# Minibinder variants against a Bacillales nuclease domain protein

The target is the Phage-Barnase-EndoU-ColicinE5/D-RelE like nuclease 4 domain-containing protein from Bacillales.

Target sequence: MLYSATIGAGQRKELIRMRALASHRCIEIKHEINRTEKRIIETSFDMILYEDAISVKNDRFHLNNVFDISYRKNGDKEAIGFLYLHTDSGVRTFYIREEPRSFVDTYMKVKSERRDNSDR

Starting minibinder: DILSLFAKLFGSRKKAEEFLKEIRKLKRAQERIKYAREFMKKYGPVNEEAFRNILREAKGLNSKDRRIAIEGYHAVQLVLMEMQ

A model of the two together, with the target as the first chain:
């Protein structure tokens, strides 16, 4: 009965999967044309970690297909850093301005929990 | 086999054995990238044709070796990207 006061087990599962566990701001850099005039257009979007996937822009990466996350970022906030999703089809690169330590730490916890459950 | 792929990449069976032995031990991509950076600094550039073919040729490996080959490939890929 769809109108029950309680949400069904399948609906609860879906709501839990949609819960953002962590997020990290990524940027996109576009250079305006003109070889003597440099105009940089910066937009931002969030990489979002869910229970079963990472969502970023128009892409969704199931966690079973993400082997690890690595990054390269120094302490200079003006310098653009890189975040790398290591996937079974290749490395996906995203630009970042802040160190994604909290996001990666959360990812590692989620992956550890999935490994424990999938050993069966 | 996986050793042949990396022997083509590094130009030496001994270098491939050294590389793969360490890749198998390292648990995190960040550690493998750090190792690959020092490895390639020590031994010089890789065979680019072999590099371009590794993912395709790795499809013929068993699942464990394929995973290791992909992990080694990613580490080399990121070092090459850093050099540009």
């Amino acid at each position: 009965m769809l109108y029950s006061a309680t949400i069904g087990a399948g609906q609860r599962k879906e709501l839990i999967r949609m819960r953002a566990l962590a997020s990290h701001r990524c940027i996109e850099i576009k250079h305006e044309i003109n070889r003597t005039e440099k105009r940089i257009i910066e937009t931002s979007f969030d990489m979002i970690l869910y229970e079963d996937a990472i969502s970023v822009k128009n892409d969704r990466f199931h966690l079973n297909n993400v082997f690890d996350i690595s990054y390269r970022k120094n302490g200079d906030k003006e310098a653009i850093g890189f975040l790398y999703l290591h996937t079974d089809s290749g490395v996906r690169t995203f630009y970042i301005r802040e160190e994604p330590r909290s996001f990666v730490d959360t990812y590692m916890k989620v992956k550890s929990e999935r490994r424990d459950n999938s050993d069966r | 086999d996986i050793l042949s792929l990396f022997a083509k990449l590094f130009g030496s069976r001994k270098k491939a054995e050294e590389f793969l032995k360490e890749i198998r031990k390292l648990k995190r991509a960040q550690e493998r990238i750090k190792y690959a950076r020092e490895f390639m600094k020590k031994y010089g550039p890789v065979n680019e044709e072999a590099f371009r073919n590794i993912l395709r040729e790795a499809k013929g490996l068993n699942s464990k070796d394929r995973r290791i080959a992909i992990e080694g490939y990613h580490a080399v890929q990121l070092v090459l990207m850093e050099m540009q």

All structures and outcomes described here are computed predictions, and none comes from an experiment.

## Tyr73His

Q: What happens when Tyr73, in the binder's helix 5, becomes histidine?

A: Predicted affinity increases over the starting design. Neither tyrosine nor the smaller histidine holds a steady contact with the target, so the contacts do not explain the gain. This variant becomes the reference, the best design so far, on which the next substitution is made and against which it is judged.

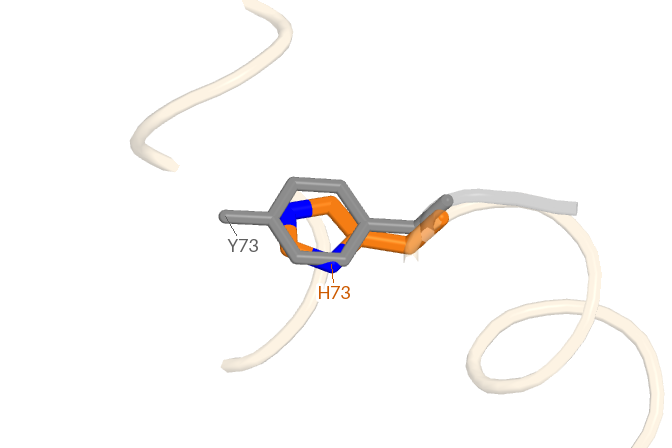
Tyr73His, with the old side chain in gray and the new one in orange; target residues, blue in close-ups, are too distant to appear here. Here and below, any dashes link polar atoms that lie close in one sampled model; the text follows the consensus of the predictions, so the two can differ.

## Leu78Val

Q: How does the binder fare with valine in place of Leu78, also in helix 5?

A: Leu78Val scores above the reference and is carried forward. Both side chains rest against target Tyr84 and Val91, so the shorter valine may simply fit this hydrophobic patch more comfortably. The gain comes even though binder Arg37 now lies near target Arg72, another positive charge.

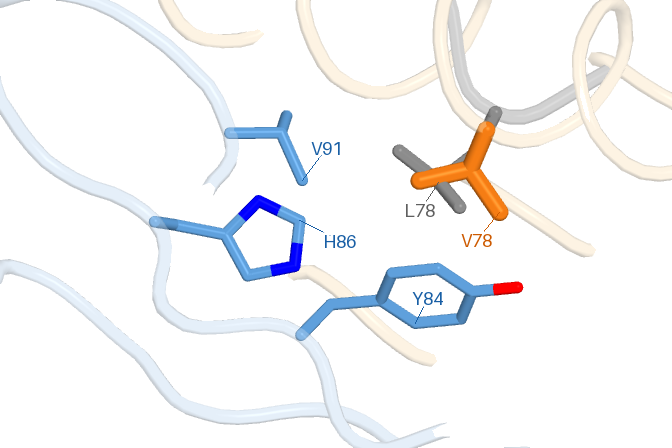
Leu78Val beside target Tyr84, His86 and Val91.

## His74Gln

Q: What does glutamine do in place of the binder's His74, in helix 5?

A: Predicted binding is essentially unchanged, and the reference stays. Histidine touches target Phe67, His86, Thr87, Gly90 and Val91, with hydrogen bonds to His86 and the Thr87 backbone. Glutamine preserves those bonds but nestles against only His86 and Val91, which suggests that the ring's broader footprint is dispensable.

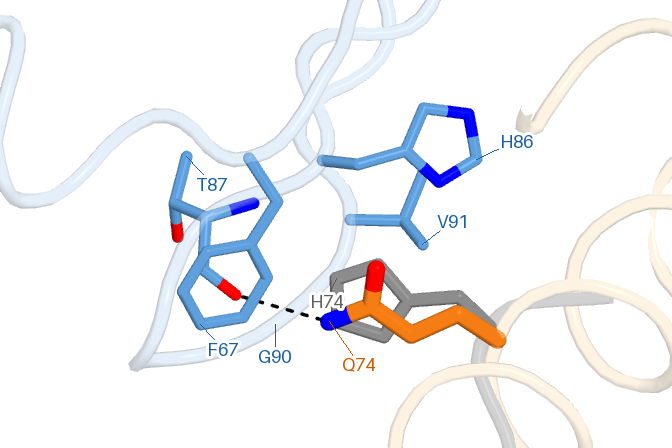
His74Gln among target Phe67, His86, Thr87, Gly90 and Val91.

## His74Asn

Q: And if the same His74 becomes asparagine?

A: His74Asn is expected to be a stronger binder and becomes the reference. Asparagine keeps the hydrogen bond to the backbone of target Thr87 and the contacts with Gly90 and Val91, while letting go of Phe67 and His86.

Elsewhere, binder Ile33 now meets target His86, binder Leu55 reaches target Ser89, and binder Ile70 touches target Asp88. Binder Gln30 loses its hydrogen bond to the backbone of target Tyr71. Since the longer glutamine brings no gain, a plausible reading is that a short amide satisfies the target's backbone while letting the surrounding surfaces settle closer.

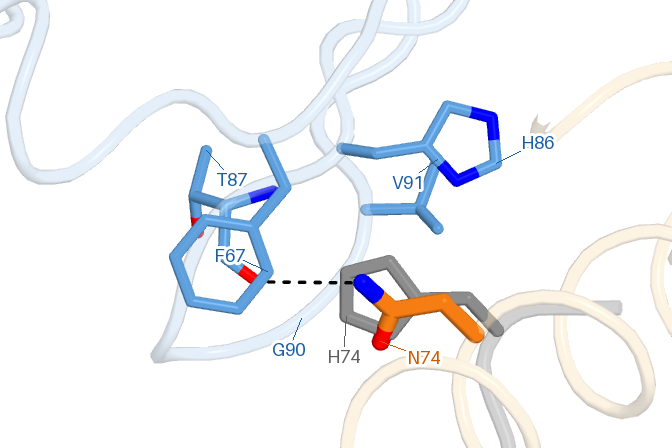
His74Asn with target Phe67, His86, Thr87, Gly90 and Val91.

## Arg67His

Q: Does it matter if Arg67, in the binder's helix 5, changes to histidine?

A: Arg67His scores about level with the reference and is not kept. Histidine lies against target Phe67 as arginine does, so this aromatic contact does not seem to require a long, positively charged partner.

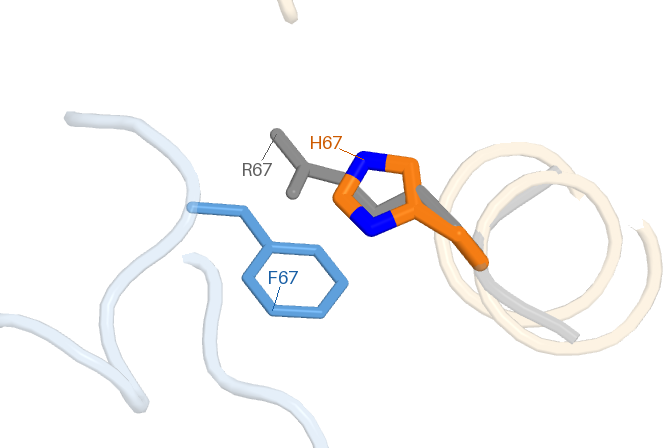
Arg67His next to target Phe67.

## Leu55Phe

Q: What follows from replacing Leu55, in the binder's helix 4, with phenylalanine?

A: Predicted affinity holds steady, so leucine stays. Leucine touches Ser89 in a target loop, and the larger ring reaches Asp88 as well. These polar residues probably offer little reward for extra hydrophobic surface.

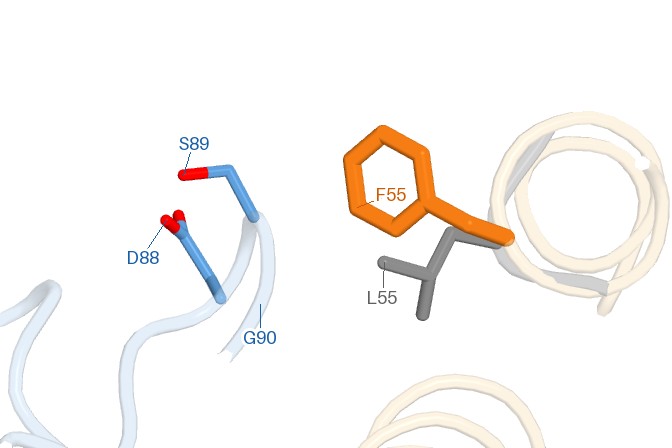
Leu55Phe alongside target Asp88, Ser89 and Gly90.

## Glu82His

Q: How does histidine compare with Glu82, near the end of the binder's helix 5?

A: The two score about the same, and glutamate is retained. Its salt bridge with target Arg72 gives way to histidine contacts with target Phe82 and Tyr84, including a hydrogen bond to the tyrosine. The new interactions may roughly repay the lost charge pair.

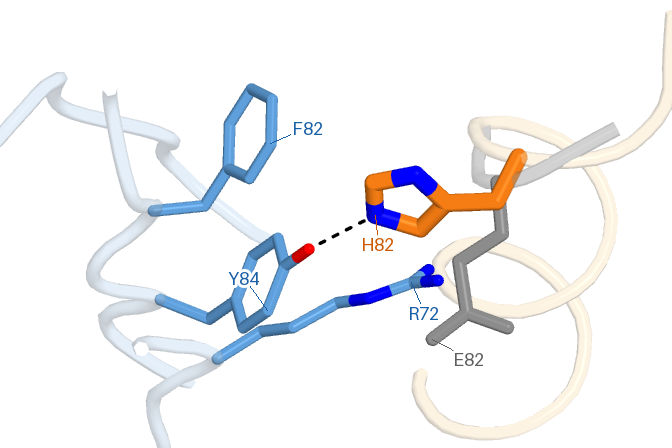
Glu82His with target Arg72, Phe82 and Tyr84.

## Val78Ile

Q: What if the binder's Val78 grows to isoleucine?

A: Val78Ile leaves predicted binding about where it was and is set aside. Isoleucine meets target Tyr84 and Val91 just as valine does, while binder Met81 loses touch with Val91. The added carbon finds no new steady partner.

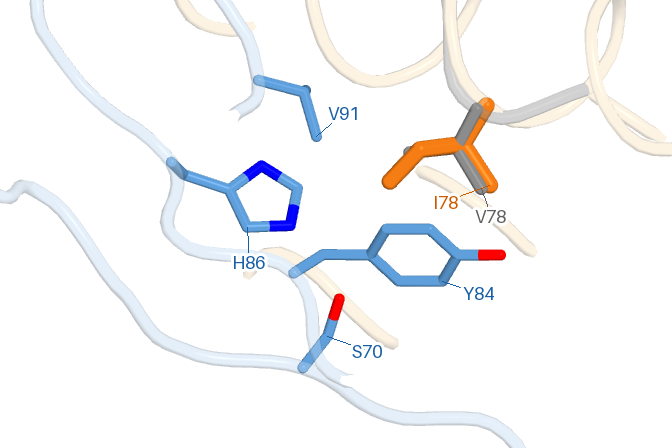
Val78Ile near target Ser70, Tyr84, His86 and Val91.

## Val78Ala

Q: What if Val78 shrinks to alanine instead?

A: Predicted affinity is again similar, and valine remains. Alanine gives up target Val91 but still touches target Tyr84, and its backbone forms a hydrogen bond to that residue. Binder Met81 loses contact with both.

In exchange, binder Ile33 meets target Tyr84, binder Arg37 leans on target Arg72, and binder Gln30 regains its bond to the backbone of target Tyr71. These shifts may compensate for the smaller side chain.

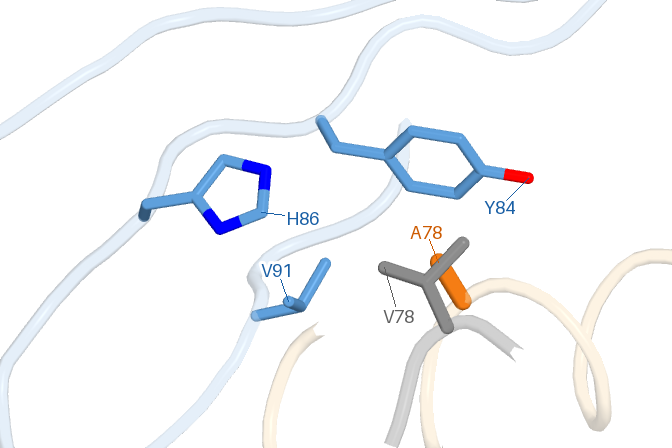
Val78Ala facing target Tyr84, His86 and Val91.

## Ala29Thr

Q: What is the effect of threonine in place of Ala29, in the binder's helix 3?

A: Predicted binding is reduced, so the reference keeps alanine. Alanine sits against target Asp68 and His86, with a hydrogen bond from its backbone to Asp68. Threonine retains all this, and adds a contact with target Phe67 and a further hydrogen bond to Asp68.

Around it, however, binder Arg28 no longer lies snugly against target Asp68, and binder Ile33 leaves target His86. Binder Arg67 trades target Phe67 for a salt bridge with target Asp88, while binder Glu71 moves onto Phe67. The branched side chain probably crowds a tight spot, costing more than its new bond returns.

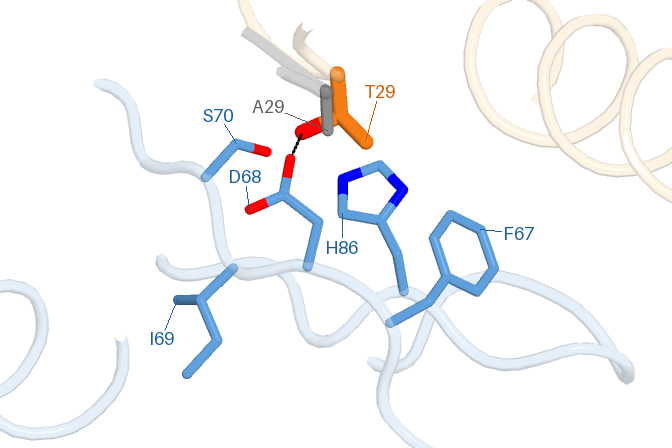
Ala29Thr amid target Phe67, Asp68, Ile69, Ser70 and His86.

## Leu55Met

Q: How does methionine serve in place of the binder's Leu55?

A: Leu55Met scores on a par with the reference and is not adopted. The flexible methionine touches target Ser89 just as leucine does. Taken with phenylalanine, this suggests that the position accepts hydrophobic side chains of varied shape.

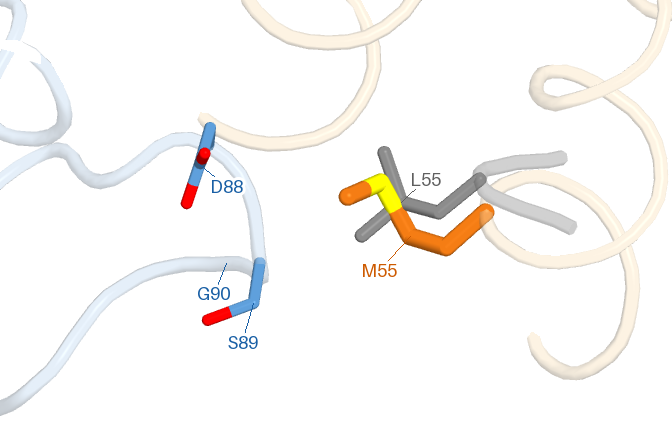
Leu55Met by target Asp88, Ser89 and Gly90.

## Gln30Asn

Q: What comes of shortening Gln30, in the binder's helix 3, to asparagine?

A: Predicted affinity hardly moves, and glutamine stays. Glutamine rests on target Ser70, whereas asparagine only grazes it, so that contact appears to contribute little.

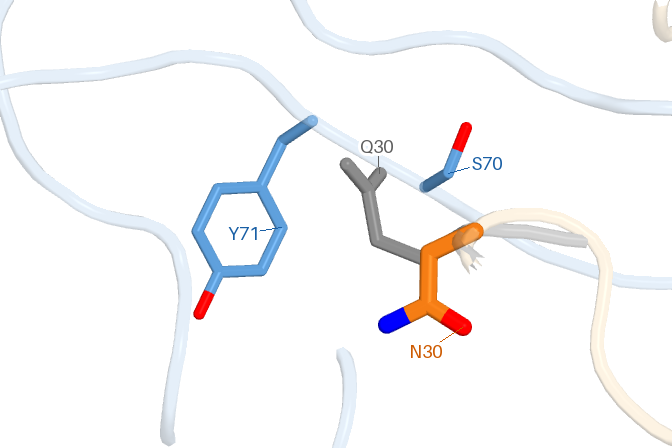
Gln30Asn opposite target Ser70 and Tyr71.

## Arg66Ser

Q: How does the binder respond when Arg66, in helix 5, becomes serine?

A: Arg66Ser is expected to bind about as well as the reference, which stands. Arginine only brushes target Asp88, and serine has no lasting target contact. Despite their opposite charges, the arginine and aspartate seem too loosely paired to matter.

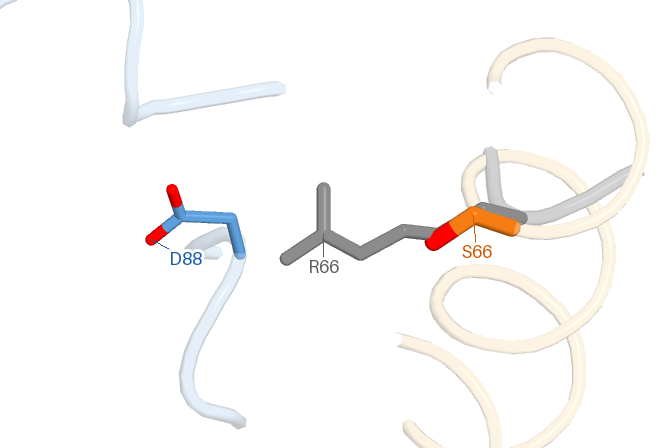
Arg66Ser with target Asp88.

## Asn62Ser

Q: What about serine in place of Asn62, in a binder loop?

A: Predicted binding is effectively unchanged, and the substitution is dropped. Neither residue steadily engages the target, which is consistent with a neutral exchange of small polar side chains.

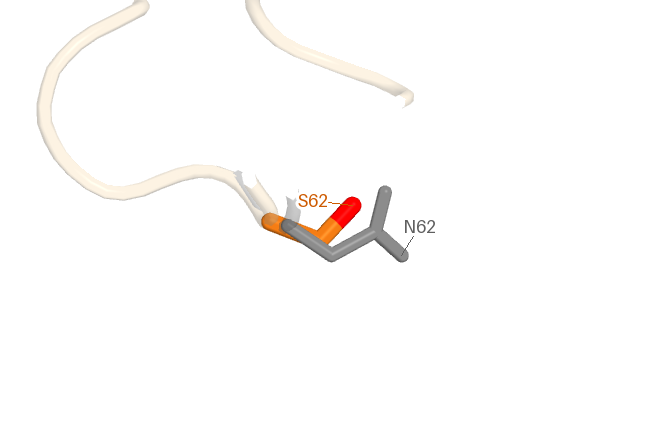
A close view of Asn62Ser, with no target residue near enough to be drawn.

## Gln77Arg

Q: What does arginine do in place of Gln77, in the binder's helix 5?

A: Gln77Arg scores much like the reference, so glutamine is kept. Glutamine both touches target Val91 and hydrogen-bonds to its backbone. Arginine keeps the contact without the bond, implying that this bond is not essential.

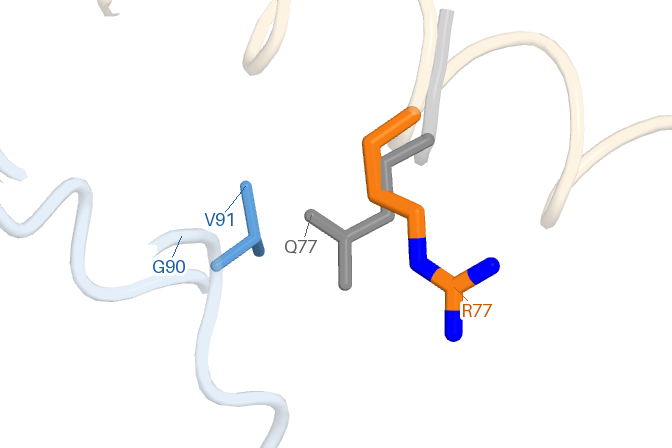
Gln77Arg beside target Gly90 and Val91.

## His73Thr

Q: What happens when the binder's His73 is exchanged for threonine?

A: There is no clear change in predicted affinity, and histidine remains. In the current reference it skims target Gly90, while threonine makes no steady contact. The earlier gain here may therefore owe more to removing tyrosine than to anything specific to histidine.

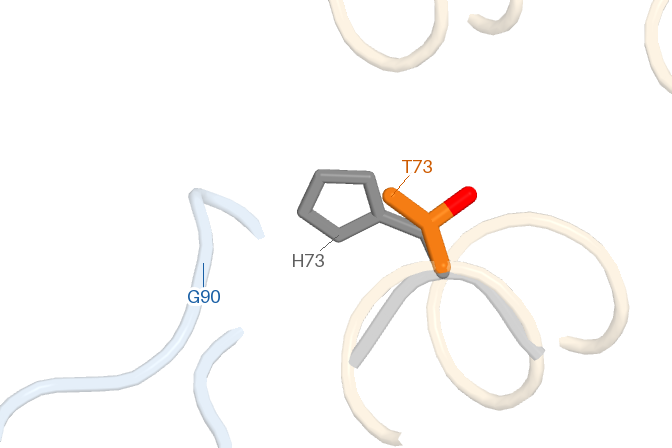
His73Thr near target Gly90.

## Glu71Met

Q: How does methionine compare with Glu71, in the binder's helix 5?

A: Glu71Met scores about even with the reference and is not carried forward. Methionine settles against target Phe67, which glutamate scarcely reaches, and binder Gln30 recovers its bond to the backbone of target Tyr71. However, binder Arg67 loses target Phe67 and binder Ile33 loses target His86. Methionine generally suits an aromatic neighbor, but here the gains and losses may cancel.

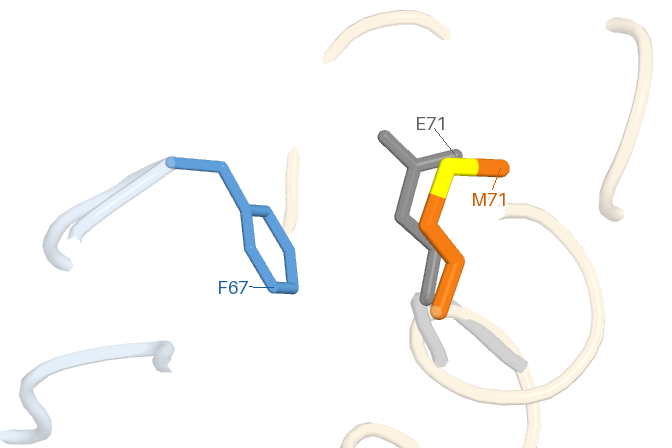
Glu71Met next to target Phe67.

## Arg67Asp

Q: What does reversing the charge of the binder's Arg67 with aspartate do?

A: Predicted binding stays much the same, and arginine is retained. Aspartate still contacts target Phe67, and binder Glu71 now joins it there. With arginine, histidine and aspartate all scoring alike, charge seems unimportant at this position.

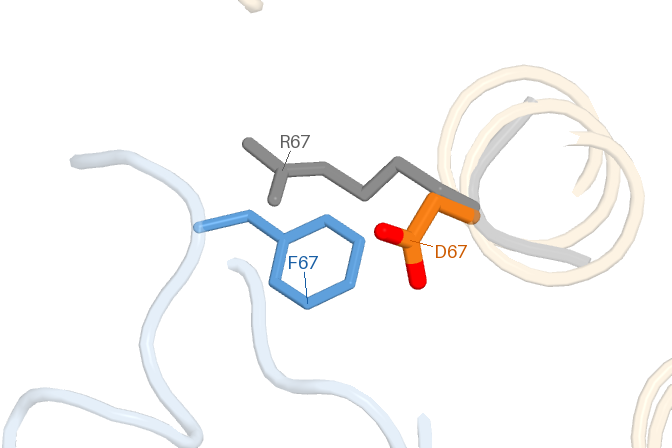
Arg67Asp alongside target Phe67.

## Tyr73His, His74Asn and Leu78Val together

The best design overall carries these three substitutions, all in helix 5. It scores far above the starting design, and its interface is predicted with confidence.

Final sequence: DILSLFAKLFGSRKKAEEFLKEIRKLKRAQERIKYAREFMKKYGPVNEEAFRNILREAKGLNSKDRRIAIEGHNAVQVVLMEMQ

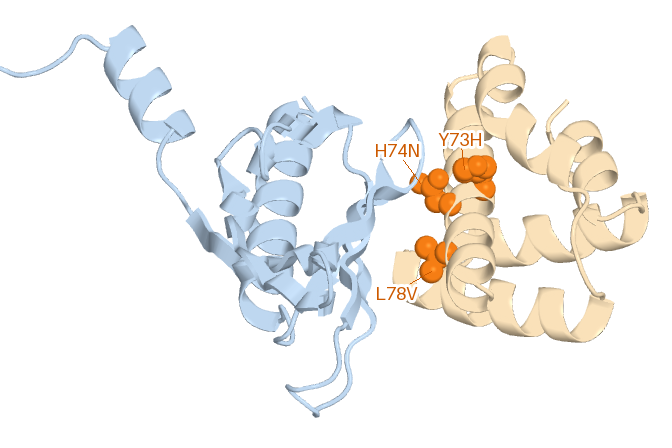
The whole final complex, with the target in pale blue, the binder in pale orange, and the side chains from Tyr73His, His74Asn and Leu78Val as orange spheres.

## What this target wants from a binder

The predictions favor a binder that lays helices 3 and 5 across the target's strands and the loop from Asp88 to Gly90, with compact side chains at key points. At binder position 29, alanine is preferred to threonine against target Asp68 and His86. At position 74, asparagine bonds to the backbone of target Thr87 and outscores histidine, whereas glutamine does not. At position 78, valine suits target Tyr84 and Val91 better than leucine, with isoleucine and alanine doing about as well as valine. Position 73, at the margin, favors histidine over tyrosine and also accepts threonine.

The modelled interface also includes a salt bridge from binder Arg28 to target Asp68. Binder Ile33, Ile70 and Met81 add hydrophobic contacts with target His86, Phe67 and the Tyr84–Val91 patch, respectively. No variant changes these binder residues, so their importance is untested. Binder position 82 can use either glutamate against target Arg72 or histidine against the nearby aromatics, and positions 30, 55, 62, 66, 67, 71 and 77 tolerate the substitutions tried.

The predictions argue against extra bulk at binder position 29, and against returning to Tyr73, His74 or Leu78. They also caution against valuing a new hydrogen bond or contact for its own sake: on this surface, they appear to favor side chains that let their neighbors fit too.